# Shaping a minibinder for a sigma-70 factor, swap by swap

The target is a sigma-70 family RNA polymerase sigma factor from Acidaminococcus, or possibly one domain of it. The binder is a helical miniprotein of 70 residues.

Target sequence: MGIYYNSYELDLKHQLQHYVEWKVFVENQKEVLNNLRMEISLEPVPKTTKFCFDAGGGGWDKPSQEEMYVSQKDEKEHRYQVKLMQVKQLESQIRILDNCLEALTGTEAQIVKDRFIYGKKWEAVAIGAGCNEKTCRDKAHRAISKMSRMVYAEAGPSQTNLKFFPMGLSVS

Starting binder: SNASLLMEIRKLIAQGNPLSFFLAKIMANYLERKLEKEKEDSEEIRAMKRILEELKRAIEEWFKKNRQDD

This is the structural model for those sequences.
């Protein structure tokens, strides 16, 4: 009969299943951020000309062009800041998972990595760990429960309080 | 701005893939903490909190429907 995971433990399993995808996304988005920063700094500045000022009403066209430049730069800066925040928060979550994995025993960590990160079938996990499938499932559950206690202050049944980031942790 | 963050969360939900929903959840948690630190009695802040609760509910429903086997 299967072992039941609570909502916090299910959330951790879900995060582990996407762990490699998250690491790749972060690295790729760091390159996107670099390119976006370059794009913002290289945006041409509208030139000022006295001709527009002297051409009866032409001066108002000049402020219009400068307003468009500022608006476009502000939009690119917003996209940069949103993406930077996403990358930073995801990096912090990956670091939390790494810390939890390092706190597990070698056998526990290998079983969790093989099953949930690398997606190996229980048969292959058991071969790698040197124990039967039932023992591997039990050790995996105990490891996920231990990680749950490391990440969340209170493991409860209510999913309305479940978050990716544990209460009280800050992201620098 | 807070309104801009709400719009980004809506865009992530509309993309409808697992990564976009994880990012939406991250951003929703961040915006919730940000709004809790704001002065309360602004009608604009209250409206943003209502919208955010609606978005959080949509995100949670997606995860419930897409939860993998145990």
């Amino acid at each position: 009969m299967g072992i039941y995971y609570n909502s916090y433990e299910l959330d951790l399993k879900h995060q582990l299943q996407h762990y490699v995808e998250w690491k790749v996304f972060v690295e790729n988005q760091k390159e996107v951020l670099n390119n976006l920063r370059m794009e913002i700094s290289l945006e041409p500045v509208p030139k000022t000309t006295k001709f527009c000022f002297d051409a009866g009403g032409g001066g108002w066209d000049k402020p219009s062009q400068e307003e468009m430049y500022v608006s476009q730069k502000d939009e690119k800066e917003h996209r940069y800041q949103v993406k930077l925040m996403q990358v930073k928060q995801l990096e912090s979550q990956i670091r939390i998972l790494d810390n939890c994995l390092e706190a597990l025993t070698g056998t526990e960590a290998q079983i969790v990595k093989d099953r949930f990160i690398y997606g190996k079938k229980w048969e292959a996990v058991a071969i790698g760990a040197g124990c039967n499938e039932k023992t591997c499932r039990d050790k995996a559950h105990r490891a996920i429960s231990k990680m749950s206690r490391m990440v969340y202050a209170e493991a409860g049944p209510s999913q309305t309080n479940l978050k990716f980031f544990p209460m009280g942790l800050s992201v620098s | 701005s807070n309104a801009s963050l709400l719009m980004e969360i809506r865009k992530l939900i509309a993309q409808g893939n697992p990564l976009s929903f994880f990012l939406a959840k991250i951003m929703a948690n961040y915006l919730e903490r940000k709004l809790e630190k704001e002065k309360e009695d602004s009608e604009e802040i209250r409206a943003m909190k209502r919208i955010l609760e609606e978005l959080k509910r949509a995100i949670e429903e997606w995860f419930k429907k897409n939860r993998q086997d145990d």

The site spans two helical stretches of the target, one presenting His14, His18, Trp22 and Phe25, the other Met85, Gln86 and Gln89. The binder's second helix meets them with Pro18, Leu19, Phe22, Leu23, Ile26 and Met27. Nearby, binder Lys25 and Asp70 form salt bridges with target Asp11 and Lys13, respectively.

Every structure and binding effect here is computed rather than measured. Each candidate is built from, and compared with, the best design so far, called the working design.

## 1. Phe22 to Ile and Glu60 to Lys

With Phe22 to Ile in the binder's second helix and Glu60 to Lys in its third, the candidate ranks worse. Phe22 originally rests against target His14 and Trp22, while Glu60 only grazes target Leu162. The new design has no reliably modelled binding position. Losing the aromatic ring is a plausible cause, but the two swaps cannot be separated here.

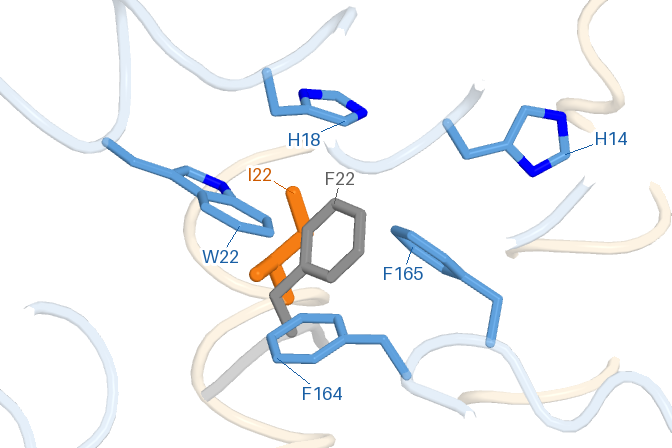
Phe22 to Ile, with the old side chain in gray, the new one in orange, and target residues including His14, His18 and Trp22 in blue. In every panel, a dashed line is a polar contact in that particular model; the description keeps to bonds found in a majority of the models.

## 2. Phe22 to Leu

On its own, Phe22 to Leu gives a poorer predicted binder. Again, no convincing placement on the target emerges. Leucine is hydrophobic too, so target His14 and Trp22 probably favor the broad, flat face of a ring. The starting sequence remains the working design.

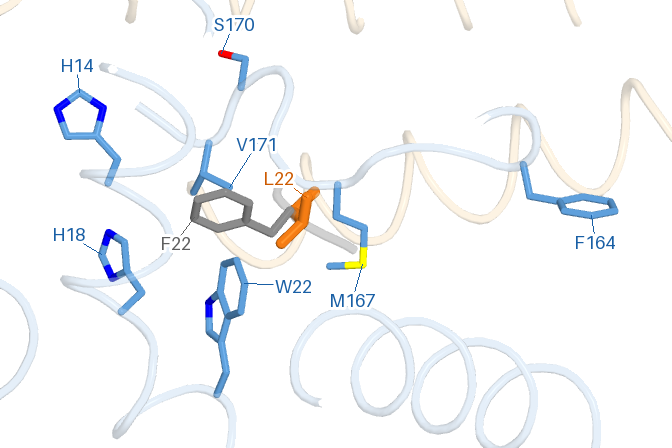
Phe22 to Leu beside target His14, His18 and Trp22.

## 3. Arg33 to Lys and Lys64 to Met

Together, Arg33 to Lys in the second helix and Lys64 to Met in the third leave predicted affinity about level. Neither side chain at position 33 holds a lasting contact, and Met64 gives up only a glancing touch on target Gln159. The binder shifts on the target, and the swaps are not kept.

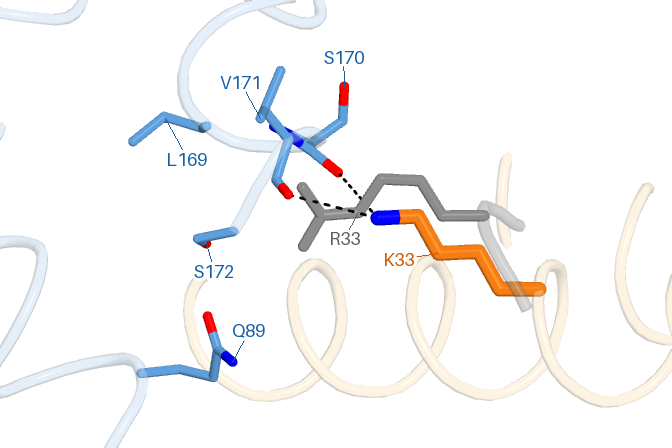
Arg33 to Lys, with target Gln89 and Leu169 through Ser172.

## 4. Leu19 to Met and Asp70 to Tyr

This candidate pairs Leu19 to Met in the second helix with Asp70 to Tyr at the tail's end, and predicted affinity rises. Where leucine touches target Phe25, the longer, flexible methionine also reaches Glu21 and Trp22. Tyr70 trades the salt bridge with target Lys13 for packing against Gln17.

Elsewhere, binder Arg67 picks up target His14, and binder Met27 loses target Met85. Broader coverage of the aromatic patch may explain the gain, though neither swap is tested alone. Both enter the working design.

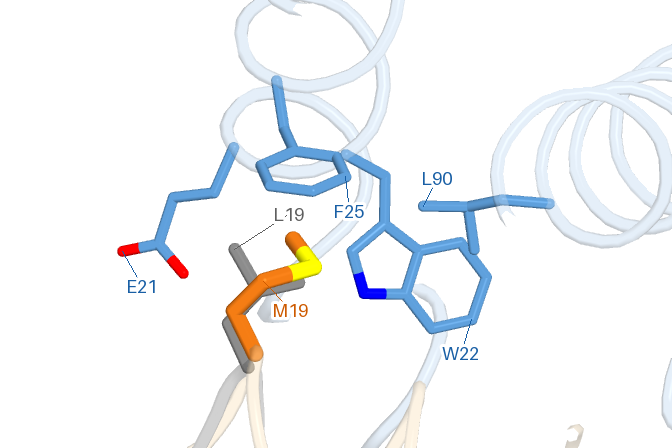
Leu19 to Met among target Glu21, Trp22, Phe25 and Leu90.

## 5. Glu8 to Asp and Glu60 to Val

Combining Glu8 to Asp in the first helix with Glu60 to Val in the third is predicted to be advantageous. Position 8 has no stable contact either way. Val60, unlike the glutamate it replaces, settles against target Phe164. A nonpolar side chain suits that ring and may be what helps, although Asp8 could contribute. Both swaps carry forward.

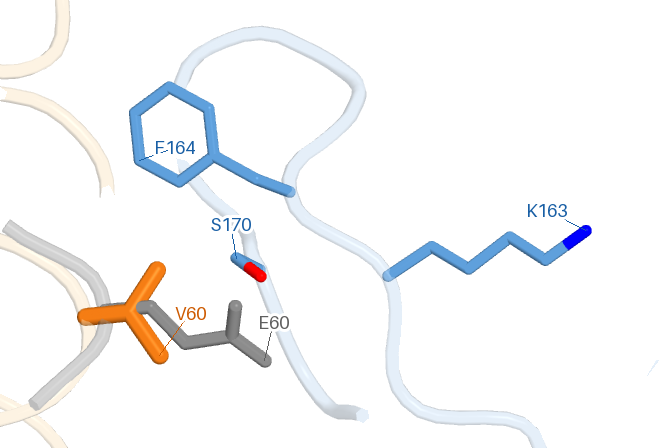
Glu60 to Val near target Lys163, Phe164 and Ser170.

## 6. Ile26 to Val and Lys64 to Glu

After Ile26 to Val in the second helix and Lys64 to Glu in the third, predicted affinity falls sharply. Ile26 nestles among target Met85, Gln89, Leu90 and Met167, whereas valine, one carbon smaller, retains only Gln89. Position 64 has no persistent contact before or after.

Lost hydrophobic packing is the likelier cause, but the charge reversal may matter too. Both swaps are dropped.

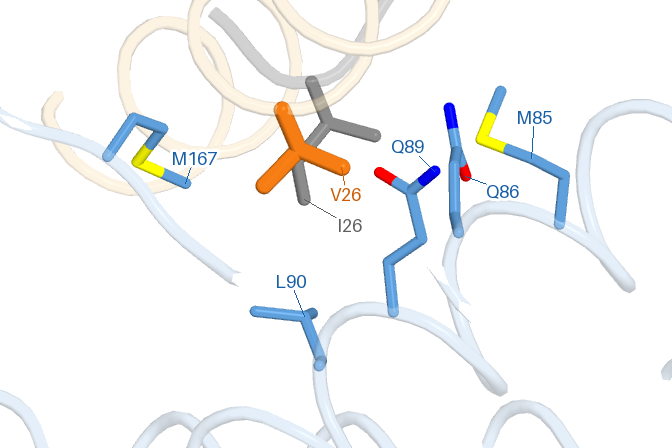
Ile26 to Val, with target Met85, Gln89, Leu90 and Met167.

## 7. Phe22 to Leu and Leu23 to Phe

Exchanging two neighbors in the second helix, Phe22 to Leu and Leu23 to Phe, makes a far poorer predicted binder. Leu22 keeps target Trp22 but loses His18. Phe23 adds target Leu90 to that position's contacts with Phe25 and Gln86.

The binder also moves, and its Pro18, Met19 and Phe63 part from target His18, Trp22 and His14, respectively. A ring next door apparently cannot stand in for the one at position 22, and the working design stays.

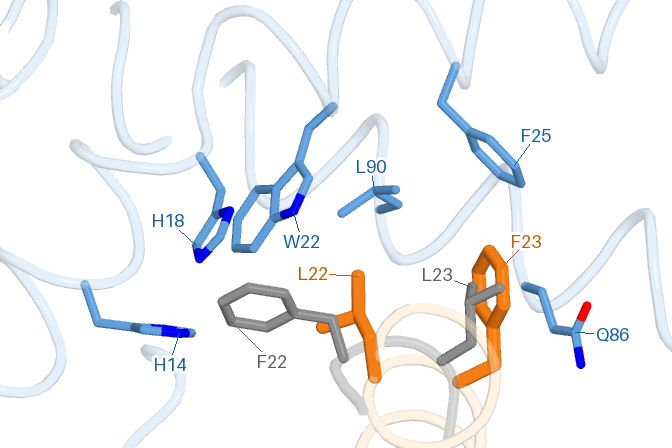
Phe22 to Leu and Leu23 to Phe, with target His18, Trp22, Phe25, Gln86 and Leu90.

## 8. Glu32 to Arg

Glu32 to Arg, in the second helix, ranks worse and is discarded. Neither residue steadily engages the target, yet the binder repositions. Its Phe22 leaves target His18 and Trp22 for Gln89 and Leu90, and its Met27 loses target Gln86. That rearrangement may be costly, but local contacts do not explain why it happens.

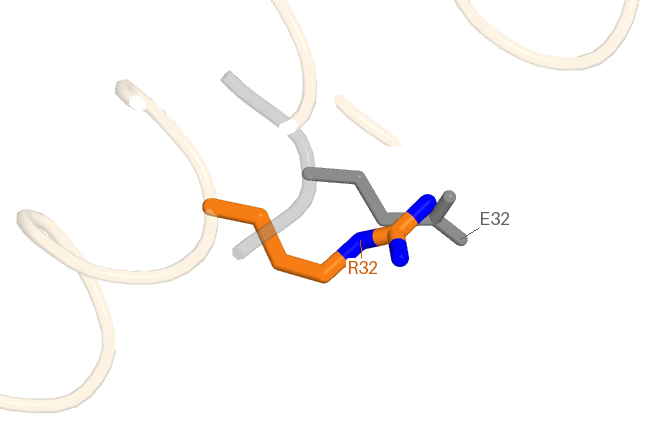
Glu32 to Arg, with the old binder overlaid on the new pose and no target residue near enough to draw.

## 9. Arg67 to Val

In the binder's tail, Arg67 to Val is predicted to be damaging. Arginine lies along target Leu10, Asp11 and His14 and forms a salt bridge with Asp11. The short, neutral valine keeps only His14, suggesting that reach and charge both count. Although binder Lys56 gains target Phe165, the swap is not kept.

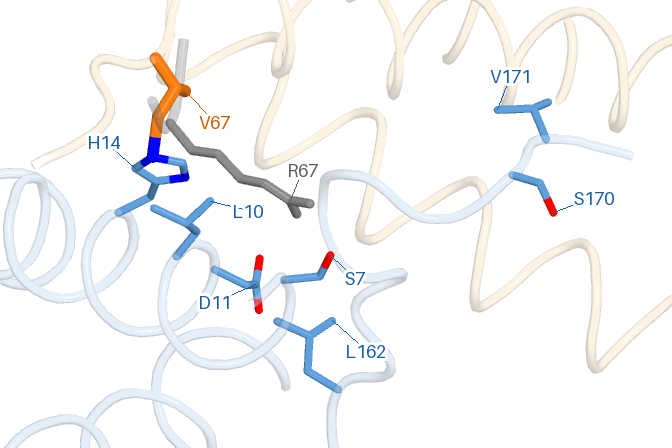
Arg67 to Val beside target Leu10, Asp11 and His14.

## 10. Phe22 to Tyr

With Phe22 to Tyr, which adds just a hydroxyl, predicted affinity falls. The ring still meets target Trp22, but exchanges His18 for Leu90 and Met167. Accommodating the polar group may nudge it out of its preferred seat. Aromatic character alone seems insufficient, and Phe22 stays.

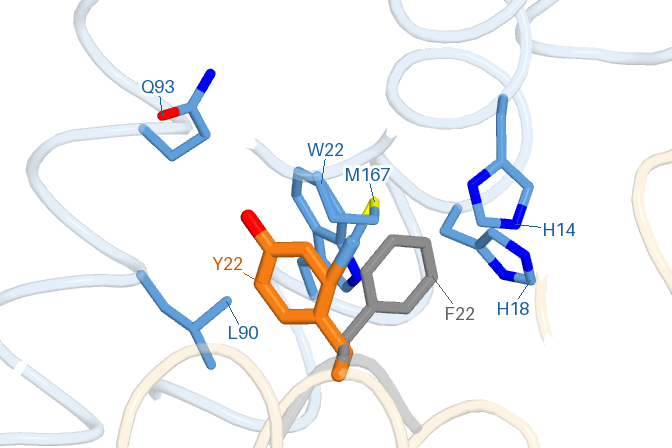
Phe22 to Tyr among target His18, Trp22, Leu90 and Met167.

## 11. Arg67 to Phe

Back in the tail, Arg67 to Phe yields a poorer predicted binder. Phenylalanine lies against target His14 and His18 and makes a backbone hydrogen bond with His14, but gives up Leu10 and the Asp11 salt bridge. Bulk seems no substitute for a long chain with a charged tip, so the working design keeps arginine.

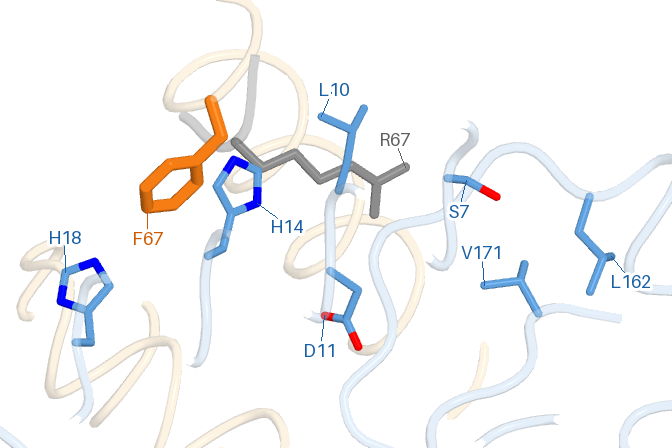
Arg67 to Phe, with target Leu10, Asp11, His14 and His18.

## 12. Lys25 to Arg

Lys25 to Arg, in the second helix, ranks better and is adopted. In the current model, lysine leans on target Phe164 and Leu169, without the salt bridge seen at the start. Arginine pairs with target Asp11, touches Phe164 and Phe165, and hydrogen-bonds to the Phe165 backbone. Its forked guanidinium group can donate hydrogen bonds in several directions, which probably helps it hold the target's helix and loop at once.

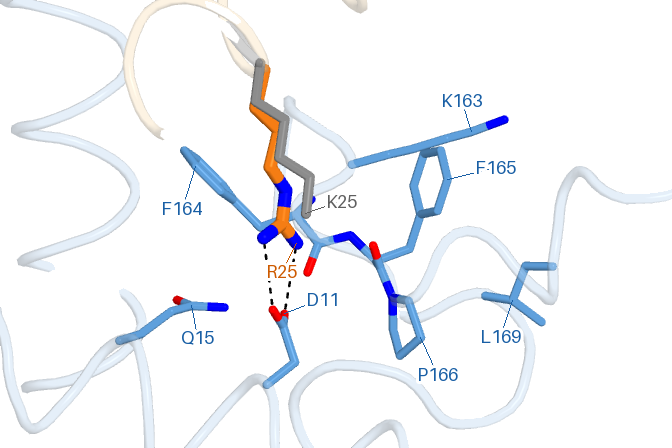
Lys25 to Arg near target Asp11, Phe164, Phe165 and Leu169.

## 13. Ala58 to Lys

Ala58 to Lys, in the third helix, gives a better predicted binder and joins the working design. Neither residue has a stable target contact. Binder Arg25, however, resettles along the target loop, gaining hydrogen bonds to the backbones of Met167 and Leu169 while losing Phe164 packing and the bond to Phe165. The effect appears indirect, and the contacts do not reveal how it arises.

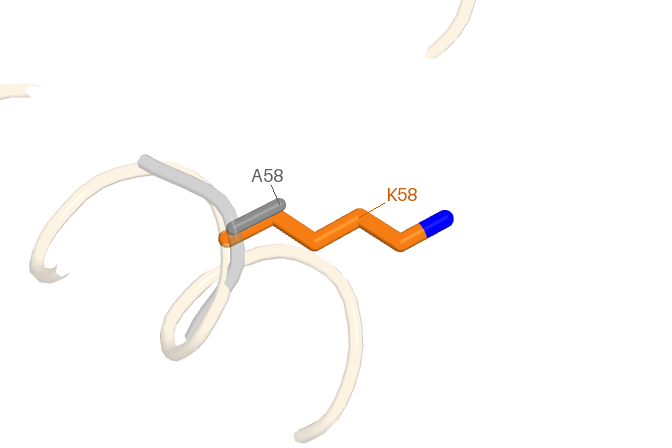
Ala58 to Lys, with no target residue close enough to show.

## 14. Ser4 to Met and Tyr70 to Asn

Ser4 to Met in the first helix and Tyr70 to Asn in the tail are predicted to be tolerated, with no clear gain. Met4 replaces a hydrogen bond to target His78 with packing on the same residue. Position 70 only skims the target around Lys13 in either form.

Binder Asp69 gains a salt bridge with target Lys13, while binder Asn29 loses a hydrogen bond to the backbone of target Lys163. These trades may cancel, and neither swap is retained.

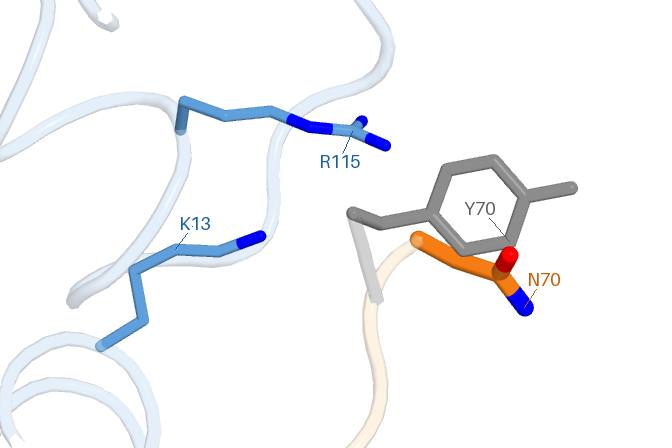
Tyr70 to Asn beside target Lys13 and Arg115.

## 15. Asp69 to Gln

The tail swap Asp69 to Gln ranks about the same. Aspartate has no lasting contact and glutamine merely brushes target Lys13, so this position probably contributes little. Binder Arg25 and Phe63 lose some contact with the target loop at no evident cost. The working design is unchanged.

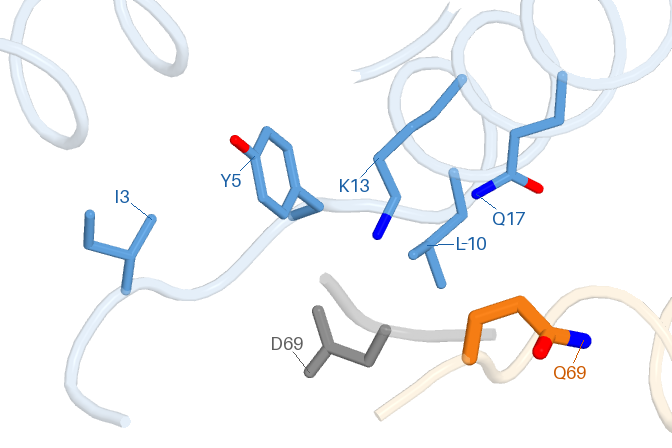
Asp69 to Gln, with target Tyr5, Leu10, Lys13 and Gln17.

## The final design and what the target wants

Candidate 13 is the best overall and a far better predicted binder than the start, with a confidently modelled interface. It carries Glu8 to Asp, Leu19 to Met, Lys25 to Arg, Ala58 to Lys, Glu60 to Val and Asp70 to Tyr.

Final binder: SNASLLMDIRKLIAQGNPMSFFLARIMANYLERKLEKEKEDSEEIRAMKRILEELKRKIVEWFKKNRQDY

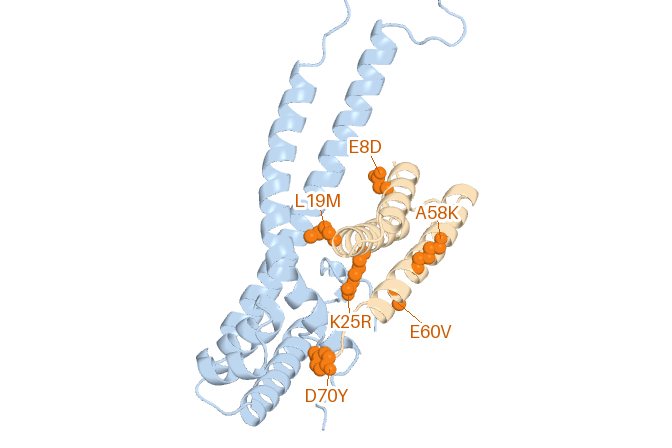
The final complex, with the target in pale blue, the binder in pale orange and side chains that differ from the start as orange spheres.

The predictions favor a closely fitted hydrophobic face on the binder's second helix. Phe22 sits among target His14, His18 and Trp22, and outranks every replacement tried. Ile26 reaches target Leu90 and Met167, Met19 spans target Trp22 and Phe25, and Val60 on the third helix ends up against target Val171. Support for those three comes only from paired swaps.

Beside this core, the models prefer arginine at binder positions 25 and 67. In the final complex, Arg25 links target Asp11 to the loop backbone, while Arg67 lies along target Leu10 and His14 and hydrogen-bonds to the Val171 backbone. Lys58 is favored too, without direct contact.

The predictions argue against aliphatic side chains or tyrosine at position 22, valine or phenylalanine at 67, arginine at 32, and probably a shorter side chain at 26. Binder positions 4, 33, 69 and 70 appear more forgiving, at least for the swaps tried.